User: A tyrosine near the target's C terminus lies against my 81-residue minibinder, in a site rich in acidic side chains. The target is the co-chaperone DjlA N-terminal domain-containing protein from a Marinimicrobia bacterium.

Target: MNNKTDSNQTQLAAACILLSVADADEILEDQELITIGEILQEFFSIDESSVKSLMQHAQEEWKNSTGLFQFGTQLNQYFSHDDKLDFISCVFEVAYADGKLHYLEHHAVKKIANILHLEKNELISAKAEIENYLD

Starting binder: SLRERFARARAEVEAALERRLAKIGDEKERRRTRRFLKAALNQVELAIDNPEGAEQERRKGLDMDGNWLEELARRLRRKLQ

This is the structural model for those sequences.
Amino acid sequence: MNNKTDSNQTQLAAACILLSVADADEILEDQELITIGEILQEFFSIDESSVKSLMQHAQEEWKNSTGLFQFGTQLNQYFSHDDKLDFISCVFEVAYADGKLHYLEHHAVKKIANILHLEKNELISAKAEIENYLD
Amino acid sequence: SLRERFARARAEVEAALERRLAKIGDEKERRRTRRFLKAALNQVELAIDNPEGAEQERRKGLDMDGNWLEELARRLRRKLQ
Repeated sequence: MNNKTDSNQTQLAAACILLSVADADEILEDQELITIGEILQEFFSIDESSVKSLMQHAQEEWKNSTGLFQFGTQLNQYFSHDDKLDFISCVFEVAYADGKLHYLEHHAVKKIANILHLEKNELISAKAEIENYLD
Repeated sequence: SLRERFARARAEVEAALERRLAKIGDEKERRRTRRFLKAALNQVELAIDNPEGAEQERRKGLDMDGNWLEELARRLRRKLQ
């Protein structure tokens, strides 16, 4: 069983998808890279040196990429449905991180949800969970 | 003044949220809820900092899901005041 290789490729795919959200307006700032790294550290429970290496590889992979489909295929193969719900919450955090109110980030979130096969009512449920918690 | 009031309200909401989150036994649900709330609060703060820009995006239909985040911010403000 090649679990270590699958885990690295899955982490790389997740990082590239988060980078695509931050890079939706073609401006990728250092603060966004820091935020993505912190999210990946928490999501995968990996240490700082591991996430630093992951981010370096993901930035290179994203620069050479022509789209998100291959990364989505990797996540769909290895993420449970619950993992996908957790991951889309990370996508929201990146999209609404400091300084950006852009249509492109809203569109990127919806595109990623579609690639992961998350239904519209599941996105509404995530918002409803927050609303119910606050009510 | 509005910025200062929101910053105080945000701190209070985050503190209350953490107390409520501590009662949730499922760590994934706790983490997910925290992320969504943080994202919503960040969006509200950006709209306060740049109200003209936020209004422009809203008029173009470019905000997420209509005015959901703004409605959430109004609910948060009412709940804290």

How are candidates judged?

Expert: Each is compared with the parent sequence, meaning the best binder so far. However plausible they seem, all structures and binding outcomes here are computed, not measured.

User: Binder R31, in helix 2, forms a salt bridge with target E42. Would the R31Y candidate be preferred for engaging the target?

Expert: No, the parent sequence is predicted to bind better. The candidate has no reliable pose to explain why, though tyrosine's ring and hydroxyl may be hard to seat in this arrangement.

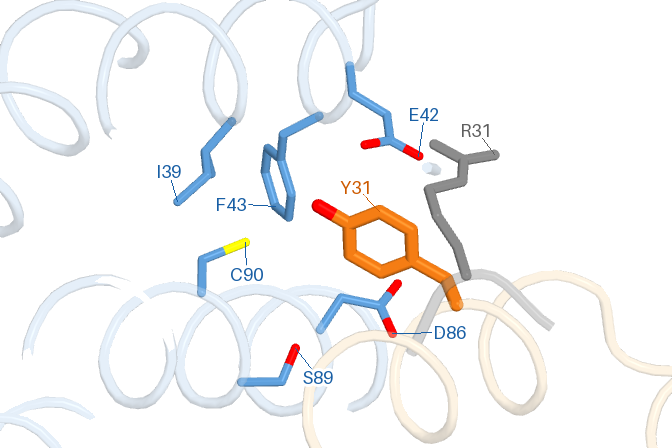
R31Y is shown near target E42, F43 and D86, with the old side chain gray, the new one orange and target residues blue. Here and below, any dashes link polar atoms that lie close in one sampled model; the text goes by what most predictions agree on, which may be fewer bonds.

User: Binder R32 pairs with target D82 and D86 and touches L85, while the binder's loop residue D65 pairs with target K127. Is the binder improved by R32E with D65E?

Expert: It appears not; predicted binding worsens, and the pose is uncertain. D65E keeps its charge, whereas R32E puts an acid beside two aspartates. Repulsion is a likely cause, though neither mutation is isolated.

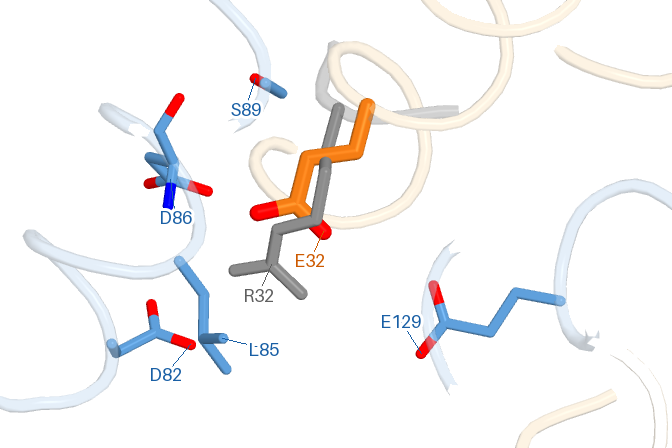
R32E is shown with target D82, L85 and D86.

User: Binder Q43, in helix 2, rests on target Y96. Is the binder worse after Q43F together with R32E?

Expert: Yes, it is expected to bind worse, with no dependable placement. The recurring charge reversal is the natural suspect, which leaves phenylalanine's own effect unknown.

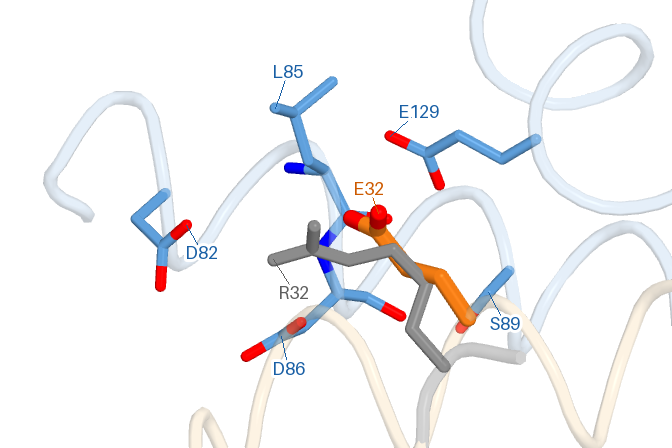
R32E appears beside target D82, D86 and S89.

User: Binder R35, in helix 2, bridges target E42 and E93 and touches S89 and C90. Binder M64, in a loop, meets target F92. Does R35Y with M64L give the target a stronger partner?

Expert: No, a weaker one in the prediction, with its contacts unresolved. Tyrosine cannot replace a positive charge between two glutamates, which may explain the loss, although M64L could contribute.

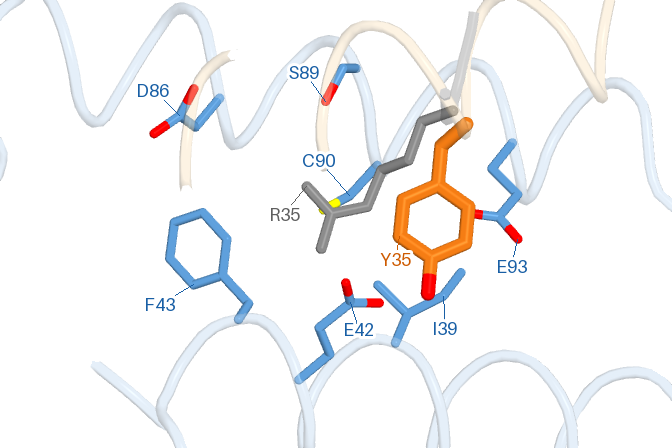
R35Y is shown among target E42, S89, C90 and E93.

User: Binder A16, in helix 1, only grazes that tyrosine, target Y133. Would A16E be preferred over the parent sequence?

Expert: No, modelled binding favors the parent sequence. No clear pose emerges, and so faint a contact explains little. Extra negative charge may suit this acidic target poorly.

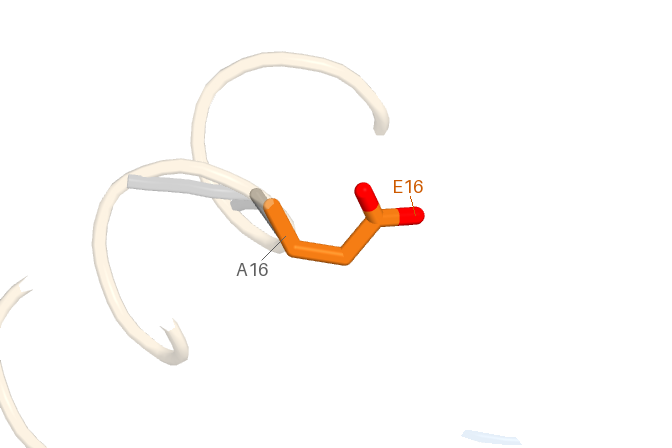
A16E is shown with no target residue near enough to draw.

User: Is the binder improved by R32Y with M64S, replacing the side chains that meet target D82, L85, D86 and F92?

Expert: It appears not; computed binding worsens, and the binder cannot be placed reliably. Losing the arginine's salt bridges, the methionine's nonpolar contact, or both could be responsible.

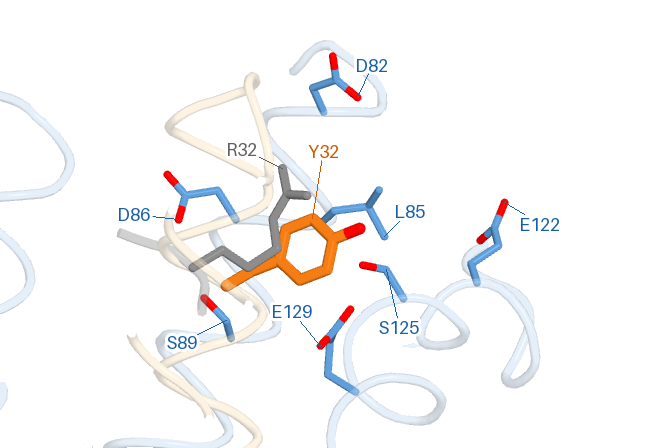
R32Y is shown near target D82, L85 and D86.

User: In helix 2, binder F36 contacts target S89, F92, A126 and I130, and binder L37 touches target L134. Is the binder worse after F36L with L37V?

Expert: No, it is predicted to bind better, and both mutations enter the parent sequence. The pose shifts, with L36 against target E129 and Y133, and V37 also against Y133. Binder R32 trades target D82 and L85 for a salt bridge with E129, and binder K28 loses target D83. Binder R34 gains target E42, and binder A39 meets target E93. The smaller side chains may let the helix settle differently, but neither earns the credit alone.

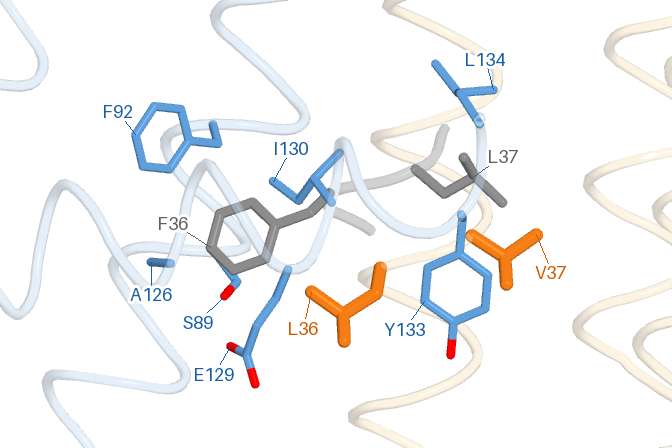
F36L and L37V are shown with target F92, E129, I130, Y133 and L134.

User: Binder R34 now pairs with target E42, while binder D49, further along helix 2, has no lasting target contact. Does R34P with D49I make a stronger partner?

Expert: No, a weaker one is predicted. Neither new residue holds onto the target, and the pose moves. Binder R35 gains a salt bridge with target E93, but binder A39 and A40 lose packing. Proline removes a charge pair and probably distorts the helix, while D49I's share is unknown.

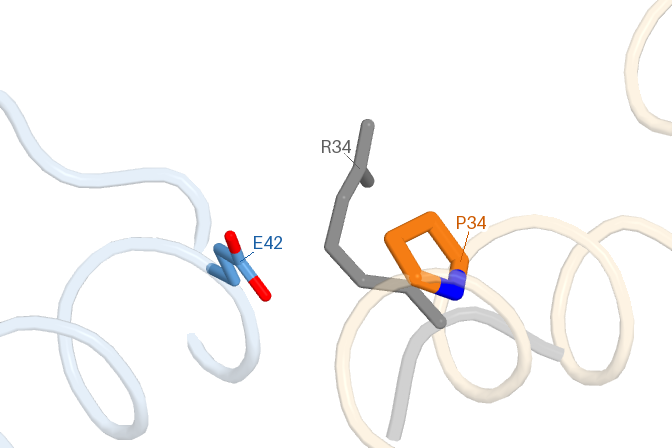
R34P is shown beside target E42.

User: Binder L72, in helix 4, leans on target L134. Would L72F be preferred when combined with R34N, at the salt bridge to target E42?

Expert: No, the parent sequence is predicted to bind far better. The candidate's pose is unresolved. Asparagine gives up the charge pair, and phenylalanine may crowd target L134.

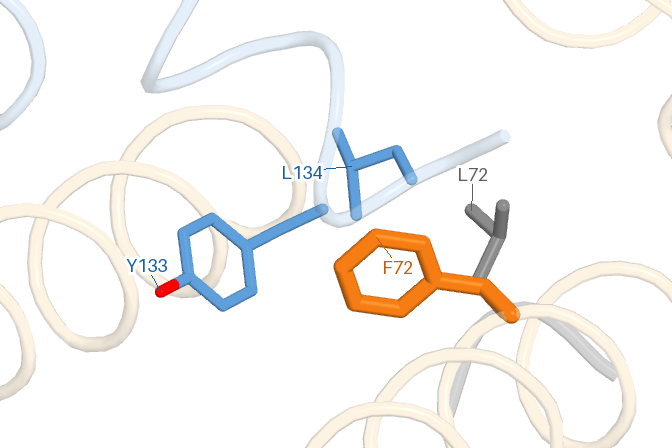
L72F is shown with target Y133 and L134.

User: Binder Q56, in helix 3, just brushes target E131. Is the binder improved by Q56S?

Expert: It appears not; modelled binding worsens, with no trustworthy pose. That marginal contact does not explain the loss.

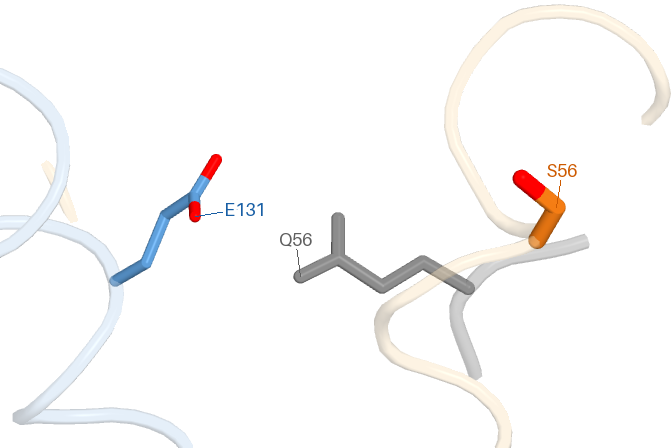
Q56S is shown near target E131.

User: Binder L46, late in helix 2, sits against target G99. Is the binder worse after L46V?

Expert: Yes, it is predicted to bind far worse, and its placement is uncertain. Valine is shorter and less suited to a helix, so it may fail to reach the target loop at that glycine.

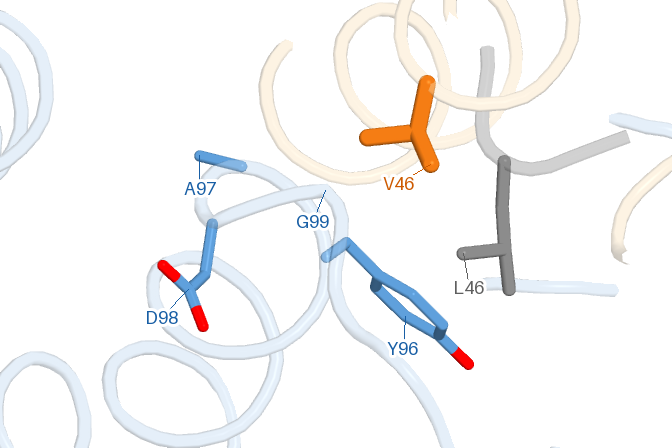
L46V is shown with target Y96, A97, D98 and G99.

User: Binder K28, early in helix 2, pairs with target D82, while binder D49 has no stable partner there. Does K28L with D49Y give stronger binding?

Expert: No, computed binding is far weaker, with no settled pose. Leucine may be a poor neighbor for the target's aspartates, though D49Y cannot be cleared of blame.

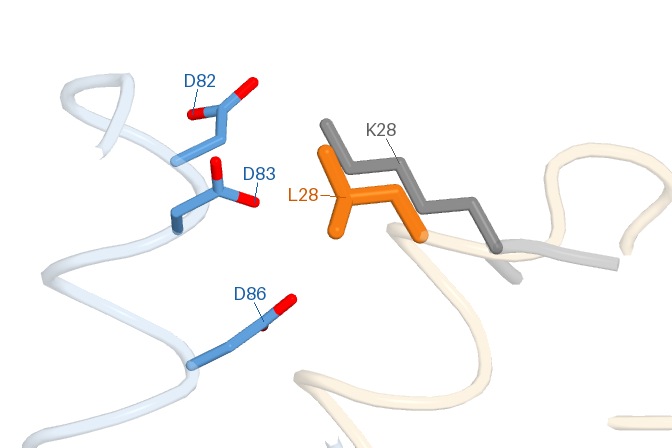
K28L is shown beside target D82, D83 and D86.

User: Binder N50, in the loop after helix 2, lightly touches target H102. Would N50D be preferred?

Expert: No, the parent sequence is expected to bind far better. There are no reliable new contacts to inspect. Since the shape hardly changes, the added negative charge is a plausible cause.

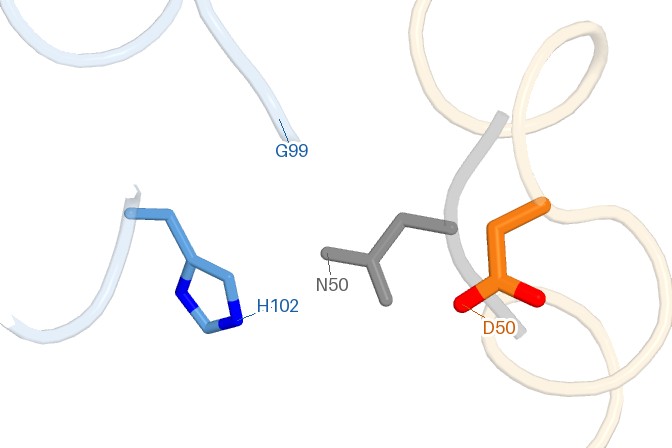
N50D is shown near target G99 and H102.

User: Binder L76, in helix 4, lies against target Y133 and L134. Is the binder improved by L76I?

Expert: It appears so in the prediction, and L76I joins the parent sequence. I76 keeps both contacts and adds a hydrogen bond between its backbone and that of target Y133. Binder R31 also gains one to the backbone of target E42. Isoleucine's branching may bring helix 4 into a closer fit.

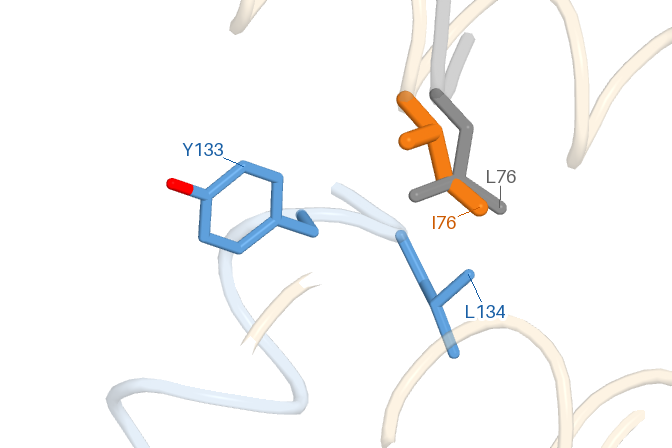
L76I is shown against target Y133 and L134.

User: Binder V37 contacts target Y133, and binder E52, in helix 3, skims target H102. Is the binder worse after V37M with E52H?

Expert: Yes, predicted binding is far worse, without a dependable pose. Methionine may be too long for the space beside target Y133, but its effect is entangled with that of E52H.

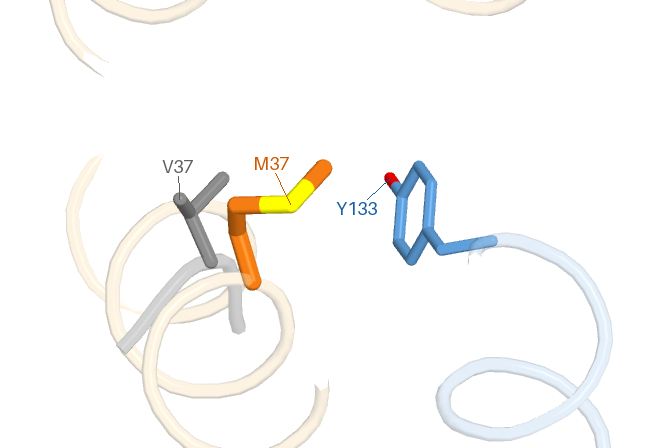
V37M is shown beside target Y133.

User: Binder R31 lies along target E42, hydrogen bonding to its backbone and to target S45. Does R31F give the target a stronger partner?

Expert: Yes, a far stronger one is predicted, and R31F is carried forward. F31 nestles against target E42, F43, D86 and C90. Binder K28 gains a salt bridge with target D82, binder R35 exchanges target S89 for I39 and E93, and binder R32 loses its pairing with target E129. The ring probably fills a partly nonpolar patch among the acids. Tyrosine's poorer showing could reflect its hydroxyl or the different parent sequence.

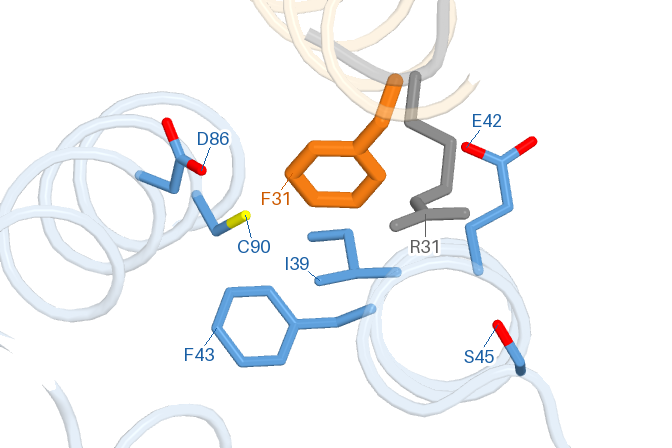
R31F is shown among target E42, F43, D86 and C90.

User: Binder Q43 now touches target Y96 and L134 and hydrogen bonds to E131. Would Q43M be preferred?

Expert: No; neither is predicted to bind better, so the parent sequence stays. M43 contacts target Y96, I130, E131 and L134. That packing may offset the lost hydrogen bond, contacts lost at binder A40 and L46, and the approach of binder E57 to the like-charged target E131.

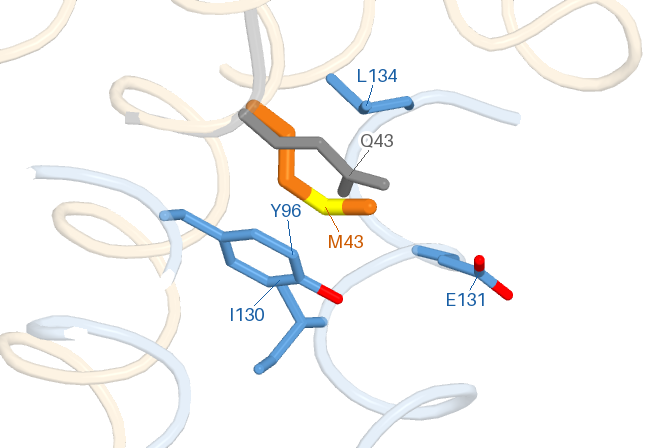
Q43M is shown with target Y96, I130, E131 and L134.

User: Binder L36 rests on target E129, I130 and Y133. Is the binder improved by L36W?

Expert: It appears not; computed binding is about the same, and leucine stays. W36 keeps target E129 and Y133 but not I130, while binder V44 loses target L134 and binder L46 loses target Y96. The position seems to accept a large ring without profiting from it.

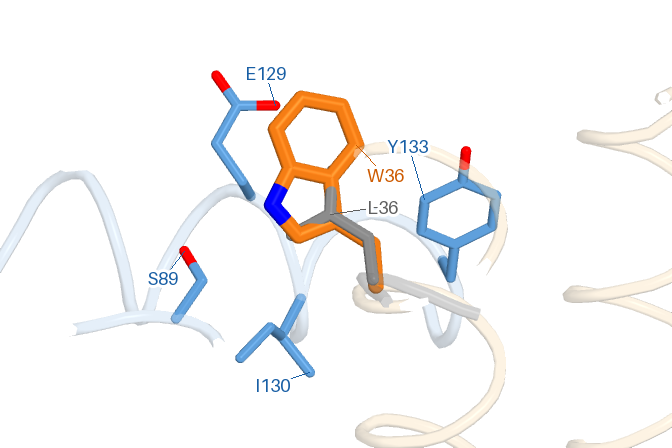
L36W is shown with target S89, E129, I130 and Y133.

User: Which candidate is best overall?

Expert: The one carrying R31F, F36L, L37V and L76I has a confidently modelled interface and is predicted to bind far better than the start.

Its sequence: SLRERFARARAEVEAALERRLAKIGDEKERFRTRRLVKAALNQVELAIDNPEGAEQERRKGLDMDGNWLEELARRIRRKLQ

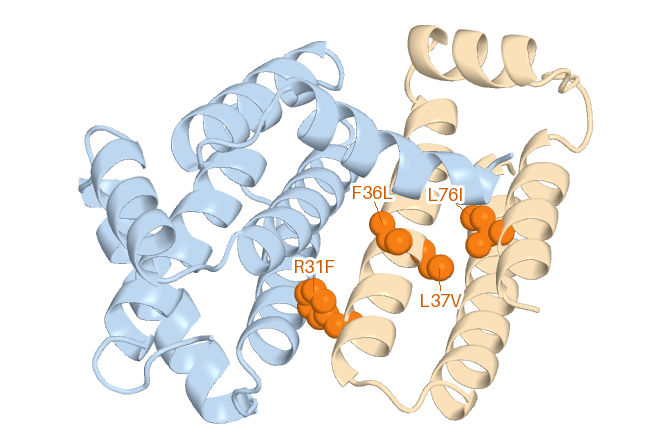
The final complex shows the target in pale blue and the binder in pale orange, with side chains that differ from the start as orange spheres.

User: What does this target want from a binder?

Expert: The predictions favor a helix 2 that combines positive charge with fitted nonpolar side chains. Binder K28 and R32 face the target's aspartate cluster of D82, D83 and D86, while binder R34 and R35 pair with target E42 and E93, respectively. Amid those charges, phenylalanine is favored at binder position 31, against target F43 and C90.

Further along, binder L36 and V37, favored as a pair, cover target Y133, and binder L46 reaches target Y96 and G99. From helix 4, binder L72 and I76 close over target L134. Binder positions 36 and 43 allow some latitude, tolerating tryptophan and methionine, respectively.

The predictions disfavor new acids at binder positions 16 and 50, valine at 46 and serine at 56. With less certainty, because those mutations come in pairs, they also argue against removing the positive charges at 28, 32, 34 and 35, lengthening V37, or putting proline in helix 2.